# Mutating a nanobody against phosphopantetheine adenylyltransferase

The target is bacterial phosphopantetheine adenylyltransferase.

Target sequence: MLDSKLNIAIYPGSFDPITNGHLDIISRSSNLFDKVIIGISKQSSSKKYLFSDAHRLNMVRENTNHLNNVEPIVFDGLLVEYAKKMNINVIIRGLRAFSDFESEFQMSLMNRKLNAKINTIFLMPHEKYTHISSSIVKEVCSLKGDVSDYVPNSVLLALKNKYEQ

Starting nanobody, numbered sequentially along the chain: QVQLVESGGGLVQAGGSLRLSCAASGFTVSEYNTRWYRQAPGKEREWVAAINSGGGSTYYADSVKGRFTISRDNAKNTVYLQMNSLKPEDTAVYYCNVVIITGLLTGTKYWGQGTQVTVSA

This is the structural model for those sequences.
Amino acid sequence: MLDSKLNIAIYPGSFDPITNGHLDIISRSSNLFDKVIIGISKQSSSKKYLFSDAHRLNMVRENTNHLNNVEPIVFDGLLVEYAKKMNINVIIRGLRAFSDFESEFQMSLMNRKLNAKINTIFLMPHEKYTHISSSIVKEVCSLKGDVSDYVPNSVLLALKNKYEQ
Amino acid sequence: QVQLVESGGGLVQAGGSLRLSCAASGFTVSEYNTRWYRQAPGKEREWVAAINSGGGSTYYADSVKGRFTISRDNAKNTVYLQMNSLKPEDTAVYYCNVVIITGLLTGTKYWGQGTQVTVSA
């Protein structure tokens, strides 16, 4: 019998770098959906990332390859246009703190105006990760702080290589 | 050939326990997410519990948290659902499920035939 349509969602972000907060959301998403696409935003001329597109893709892939229904990709341009092209109607966003809510709400309204089929689902990470972000991890590591509890070991090494050179 | 075979259902009095088994063939159970669903008569199929591939993170519906435990035995290629403190509301046909991904946007959902659990008052 032909299979019924898969429930597929996309979890977009820079993942610069991927953190344990991201991985918690990815694990929860892997449970909730038949497949999760991790959409890694391509670097642009106006957006500085610490790690290249290829490096971010590799870090995400190596830390999610144990989840058979999770697949990272690099995408260019507007998320909503990519999602429309791929016929993906569910966007996953992480919601860690109240200050995230306003910007995430405005973005989800814009995405819905651009494609009325889009539904945005917000997931909260485990409480132990609610205060971390890629930006905070980078800042703390640049000041020689210990971020080993908040990133995978491979990411920790990559951060040290960037800041201790 | 991918197959899932549930067993372990039966009639039990409220407060009792049952352990359901989902024997898998045609794939390695530790490499995929395995989920338990249930369907009571006249109701839609509802999700109950899940165990993710790899590290085996577990998740539960609110209605069963603290009473049900999902686990996996990789040597037997089998997923279990330990159901304790059963209530009449747990009466349903229990199904296990796996999705085998074949491409970026493609895959096949597999279901077992189900096993009946009946909890008497």

All structures and binding effects here are computed rather than measured, and they may be mistaken.

## Round 1: Y32F and S53R

Consider Y32F in the binder's CDR1 and S53R in CDR2. Y32 rests against target N68, and S53 hydrogen-bonds to the backbone of target H66. Relative to the starting design, predicted affinity is sharply lowered.

No reliable binding arrangement emerges. Either the missing tyrosine hydroxyl or the bulky arginine could be responsible, and neither mutation is kept.

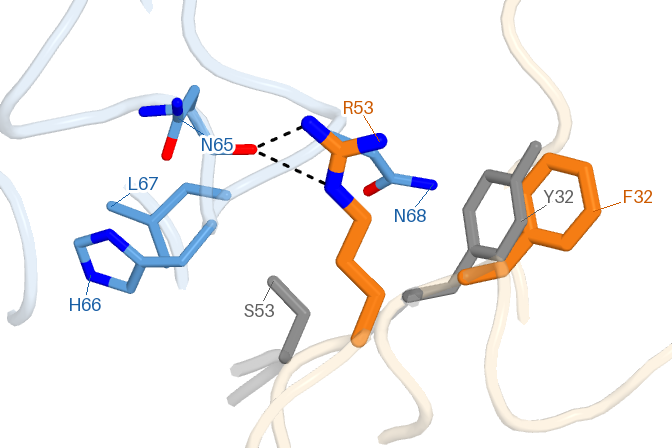
Y32F and S53R near target N65, H66, L67 and N68, with old side chains gray, new ones orange and target residues blue. The close-ups each come from a single predicted structure, whose polar contacts are dashed; the text follows the consensus of the predictions, so the two can differ.

## Round 2: G103D

G103D replaces a CDR3 glycine whose backbone hydrogen-bonds to target K35. With this mutation on the binder, predicted binding is far down against the starting design.

The variant cannot be placed with confidence and is dropped. Glycine allows backbone angles that other residues resist, so aspartate may distort the loop.

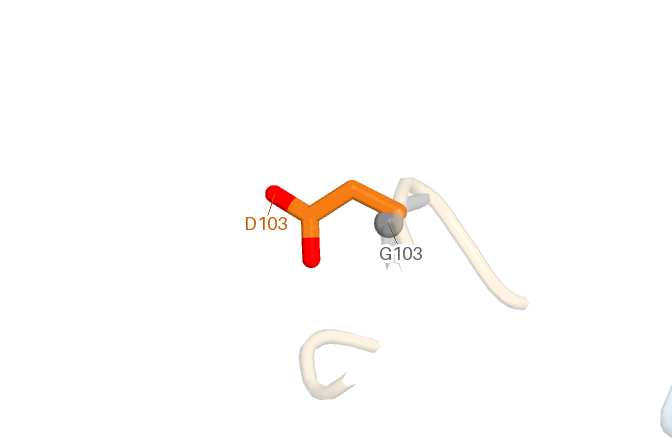
G103D on the binder, with no target residue near enough to be drawn.

## Round 3: G107A

A change is made to CDR3: G107A, where the glycine only grazes target L6. The outcome for predicted binding is a steep decline.

The complex becomes uncertain, and glycine stays. Such a large effect from a methyl group suggests tight space or a backbone shape that needs glycine.

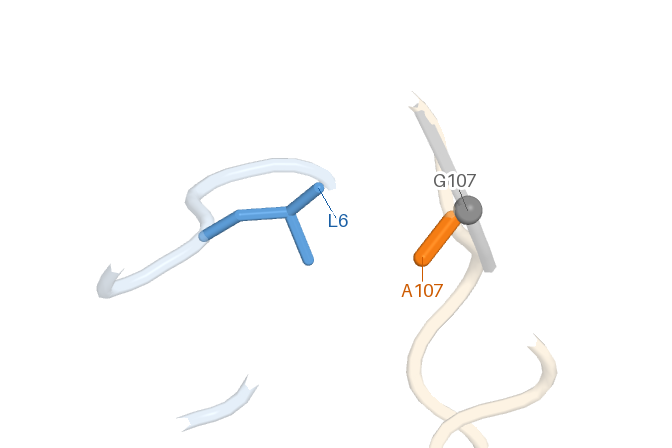
G107A beside target L6.

## Round 4: T108R

Consider T108R, at a CDR3 threonine in marginal contact with target D3. Relative to the starting design, predicted affinity is raised.

R108 lies against target M1 and L2 and hydrogen-bonds to the L2 backbone. Nearby, binder T102 gains a hydrogen bond to target D3, binder T106 meets that same aspartate, and binder G107 forms a backbone-to-backbone bond with target S4. Binder L104 loses contact with target I37, as does binder K109 with D3.

The long side chain probably helps gather the target's N-terminus against CDR3. T108R is carried forward in the best design so far.

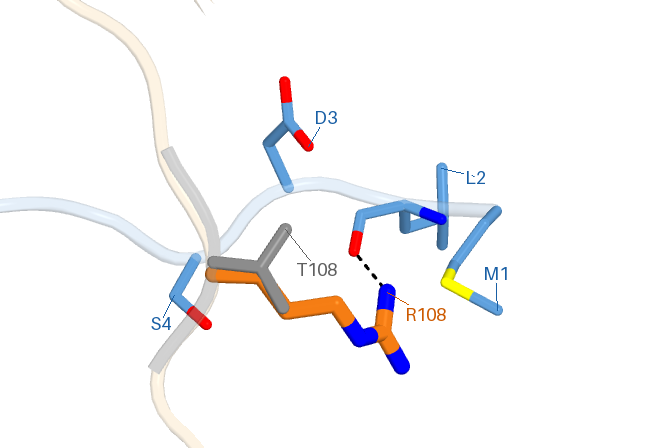
T108R with target M1, L2, D3 and S4.

## Round 5: G107T

G107T alters the glycine now bonded to the backbone of target S4. With it on the binder, predicted binding is far down against the best design so far.

No dependable complex results, and the mutation is discarded. Threonine branches close to the backbone, which may prevent the shape that glycine adopts.

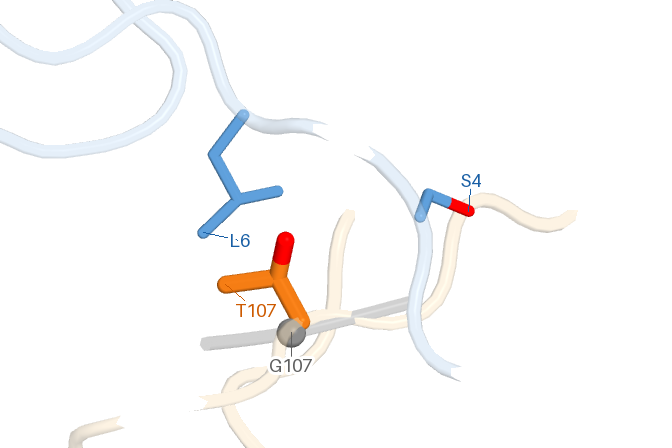
G107T overlaid on the earlier design's pose, near target S4 and L6.

## Round 6: G107S

A smaller change is made to the same partner of target S4: G107S. The outcome for predicted binding is a large decline.

The binder's placement is again unresolved, and glycine stays. Serine is unbranched, so branching alone cannot explain this position's sensitivity.

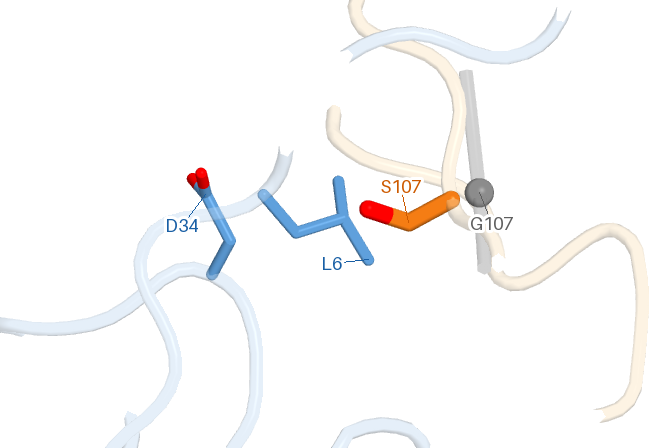
G107S overlaid on the earlier design's pose, near target L6 and D34.

## Round 7: L105F

Consider L105F, at a CDR3 leucine nestled against target I8 and M86. Relative to the best design so far, predicted affinity is lowered.

F105 keeps both contacts and adds target I88. Elsewhere, binder I101 separates from target K35, binder R108 leaves target M1, and binder K109 loses its backbone bond to target S4. The ring suits a hydrophobic patch, but fitting it may shift the rest of the loop. It is not kept.

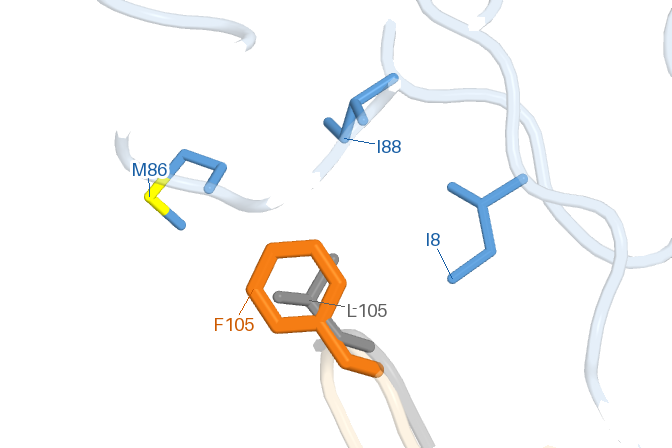
L105F with target I8, M86 and I88.

## Round 8: I101F

I101F enlarges a CDR3 residue that touches target K35 and N69. With it on the binder, predicted binding is down against the best design so far.

F101 additionally reaches target L6, D34 and N68, and binder L104 and L105 meet target I37. However, hydrogen bonds disappear between binder N52 and target S27, and between binder G103 and target K35. The extra packing apparently does not repay the disturbance, so isoleucine stays.

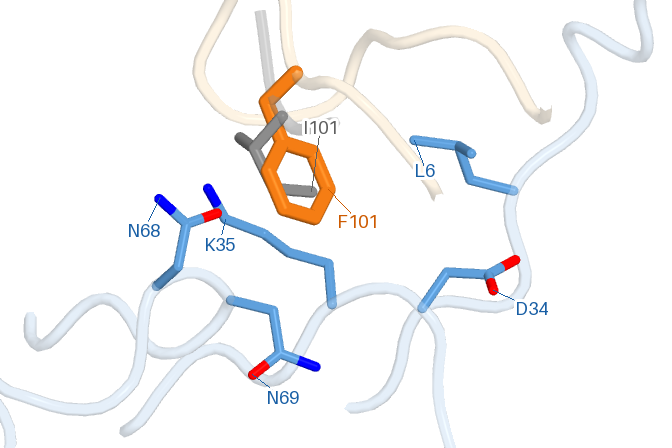
I101F among target L6, D34, K35, N68 and N69.

## Round 9: R35L and K109L

Two changes are made to the binder: R35L and K109L. R35 in CDR1 hydrogen-bonds to the backbone of target S30, N31 and F33. K109 in CDR3 forms a salt bridge with target D34, hydrogen-bonds with S4 and K5, and touches L6. The outcome for predicted binding is a severe decline.

No convincing arrangement is found, and both are dropped. Leucine cannot supply either side chain's polar interactions, though the two losses cannot be weighed separately.

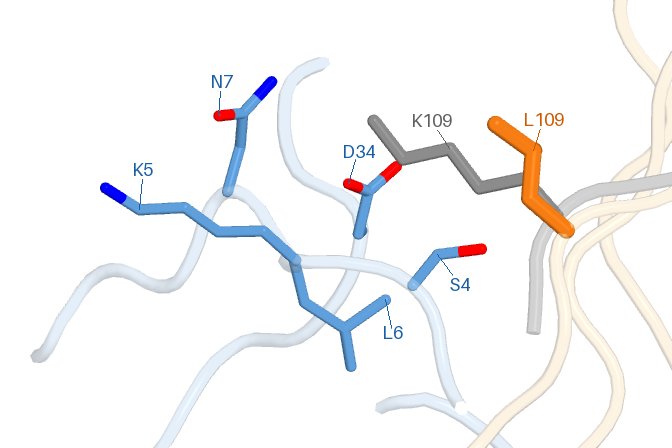
K109L overlaid on the earlier design's pose, near target S4, K5, L6, N7 and D34.

## Round 10: G103D

Consider G103D again, now alongside R108, with the glycine backbone still bonded to target K35. Relative to the best design so far, predicted affinity is greatly lowered.

The variant has no trustworthy placement and is set aside. R108 does not appear to offset whatever strain or unfavorable charge aspartate brings.

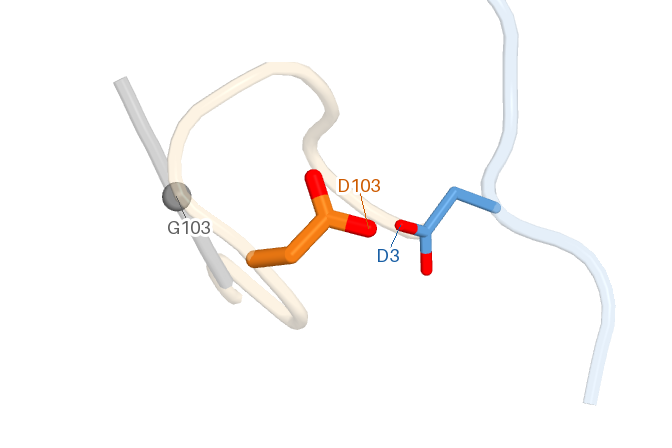
G103D overlaid on the earlier design's pose, near target D3.

## Round 11: G107R

G107R puts a long, positive side chain on the residue bonded to target S4. With it on the binder, predicted binding is far down against the best design so far.

The contacts cannot be assigned reliably, and glycine stays. The likeliest reason is again limited room or backbone freedom.

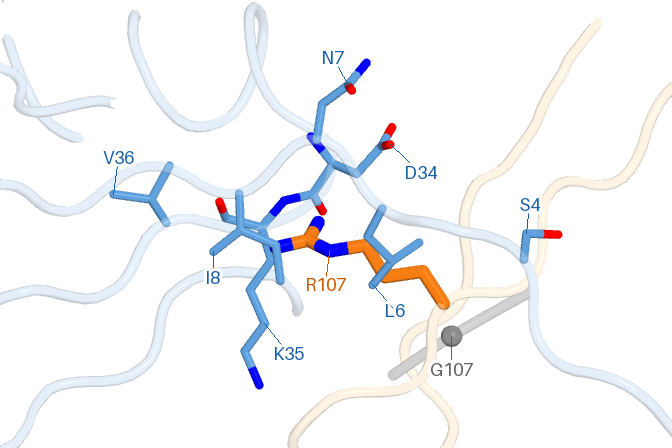
G107R overlaid on the earlier design's pose, near target residues including S4, L6, D34 and K35.

## Round 12: K109E

A change is made to the binder: K109E, reversing the charge of the lysine that pairs with target D34 and contacts S4, K5 and L6. The outcome for predicted binding is a large decline.

No credible complex emerges, and lysine stays. Glutamate probably replaces attraction to target D34 with repulsion.

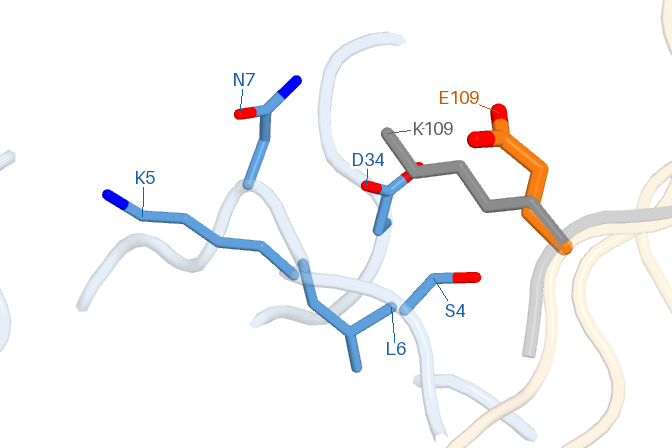
K109E overlaid on the earlier design's pose, near target S4, K5, L6, N7 and D34.

## Round 13: A50V

Consider A50V, at a CDR2 alanine that just brushes target N31. Relative to the best design so far, predicted affinity is sharply lowered.

V50 presses against N31, and binder L104 regains target I37. But binder N52 loses its bond to the target S27 backbone, binder Y59 leaves target R28, and binder T102 loses its bond to target D3. Valine may act as a wedge that displaces its neighbors, and it is not kept.

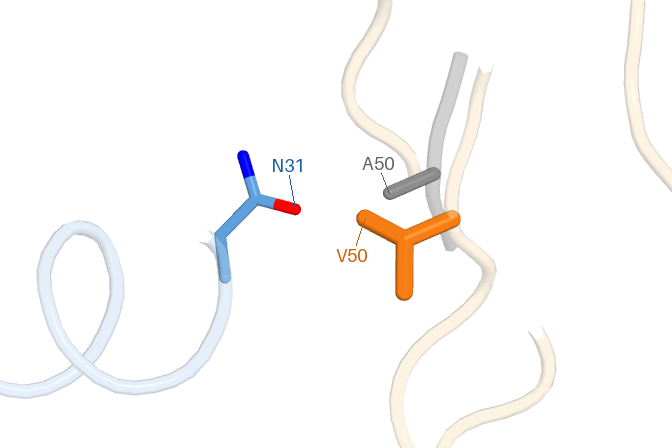
A50V beside target N31.

## Round 14: S53E and R108K

S53E replaces the serine bonded to the target H66 backbone, while R108K replaces the arginine lying against target M1 and L2. With both on the binder, predicted binding is far down against the best design so far.

The binding arrangement is uncertain, and both are discarded. Glutamate cannot donate serine's hydrogen bond, and lysine lacks arginine's broad guanidinium group. Either could matter.

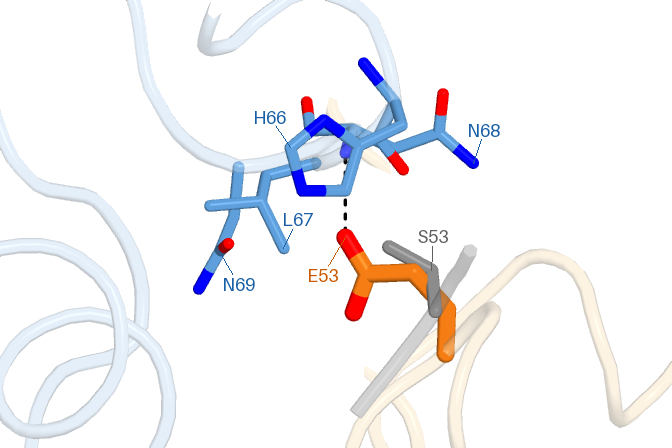
S53E near target H66, L67, N68 and N69.

## Round 15: K109R

A change is made to the binder: K109R, preserving the positive charge beside target D34, S4, K5 and L6. The outcome for predicted binding is a decline.

R109 retains the D34 salt bridge and the K5 bond, and adds a salt bridge and backbone bond with target D3. Binder L104 also regains target I37. Position 109 gives up S4 and L6, but these contacts do not clearly explain the decline. Lysine stays.

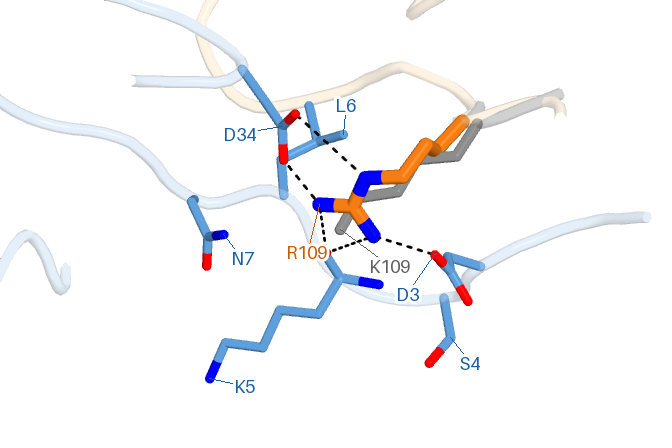
K109R with target D3, S4, K5, L6, N7 and D34.

## Round 16: Y32D and G107H

Consider Y32D and G107H, at the tyrosine touching target N68 and the glycine bonded to target S4. Relative to the best design so far, predicted affinity is greatly lowered.

The binder cannot be positioned reliably, and neither mutation is kept. Earlier rounds suggest that replacing G107 could suffice, so the effect of Y32D remains unknown.

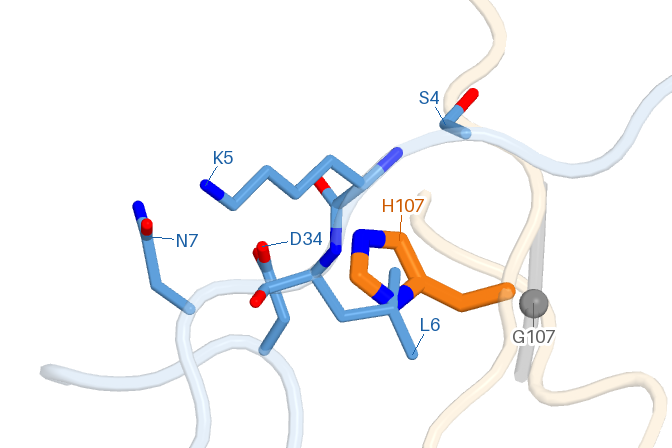
G107H overlaid on the earlier design's pose, near target S4, K5, L6, N7 and D34.

## Round 17: G54R

G54R replaces a CDR2 glycine that lightly contacts target H66. With it on the binder, predicted binding is down against the best design so far.

R54 leans on H66 and hydrogen-bonds to the target N65 backbone, while binder W47 gains contact with target N31. These gains do not explain the result, although immobilizing a flexible arginine may carry a cost. Glycine stays.

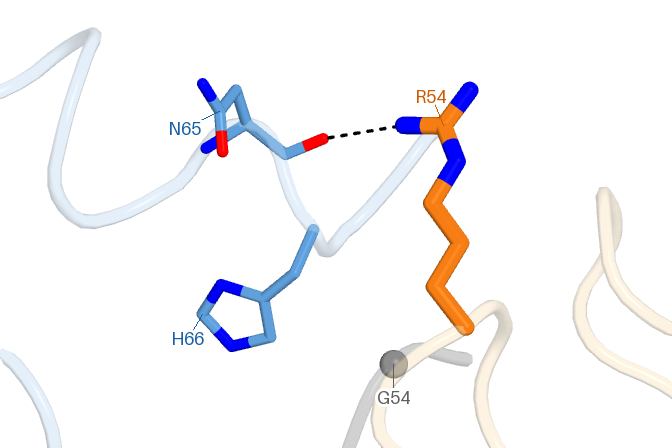
G54R beside target N65 and H66.

## Round 18: L104Y and L105W

Two changes are made to CDR3: L104Y and L105W. L104 touches target E71 and bonds through its backbone to target K35, while L105 sits against target I8 and M86. The outcome for predicted binding is an improvement over the best design so far.

Y104 keeps the leucine's contacts and adds M86. W105 still covers I8 and M86, hydrogen-bonds to the M86 backbone, and pairs its own backbone with that of target L6. Binder I101 and T102 gain packing against target L6 and D3, respectively. Binder G103 and K109 lose their backbone bonds to the target, and binder T106 leaves D3.

Unlike phenylalanine, tryptophan offers a hydrogen-bond donor along with its ring, which may suit this patch. Neither mutation is tested alone, however, so the credit belongs to the pair. Both are kept.

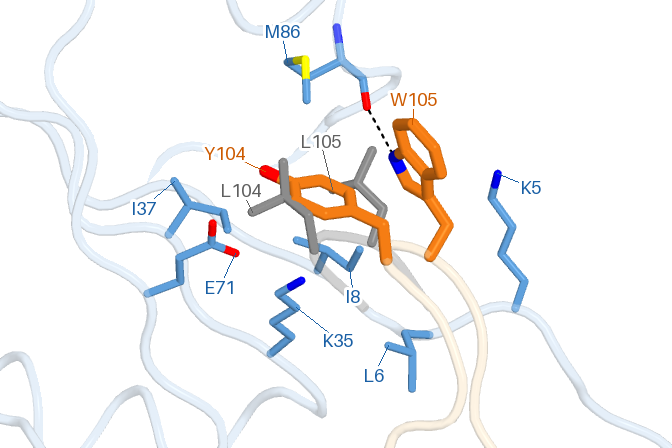
L104Y and L105W with target K5, L6, I8, K35, I37, E71 and M86.

## The resulting design

The best design overall carries T108R, L104Y and L105W. It is predicted to bind better than the starting nanobody, with moderate confidence in its modelled interface.

Final sequence: QVQLVESGGGLVQAGGSLRLSCAASGFTVSEYNTRWYRQAPGKEREWVAAINSGGGSTYYADSVKGRFTISRDNAKNTVYLQMNSLKPEDTAVYYCNVVIITGYWTGRKYWGQGTQVTVSA

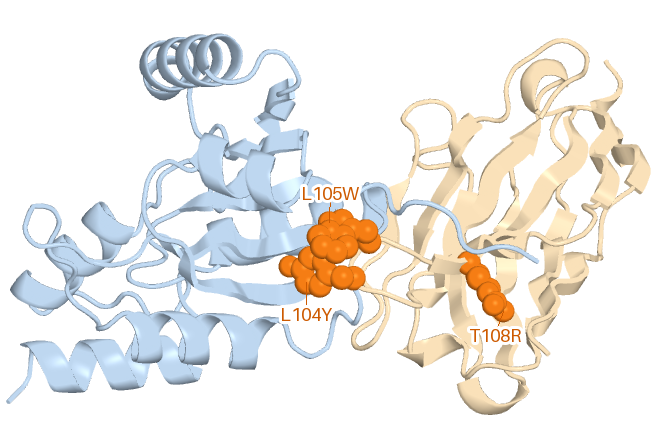
The whole final complex, with the target pale blue, the binder pale orange and the side chains that differ from the start as orange spheres.

## What this target wants from a binder

The predictions favor a CDR3 that engages both the target's N-terminus and its hydrophobic patch at I8 and M86. Binder Y104 and W105 together bring aromatic surface and hydrogen bonding to that patch. Arginine is favored at binder position 108, where it ends up in a salt bridge with target D3. Position 109 favors lysine opposite target D34, even over arginine.

In CDR1 and CDR2, the polar binder residues N33, R35, N52 and Y59 hold the target stretch from S27 to F33. Binder E31, Y32 and S53 meet the target loop around H66 and N68. These contacts are present at both start and finish, though none is tested by a single mutation.

The predictions disfavor every replacement tried for binder G107, acidic residues at 103 and 109, and the added bulk of A50V, G54R, I101F or L105F. They favor keeping position 50 small and leaving glycine at 54, 103 and especially 107.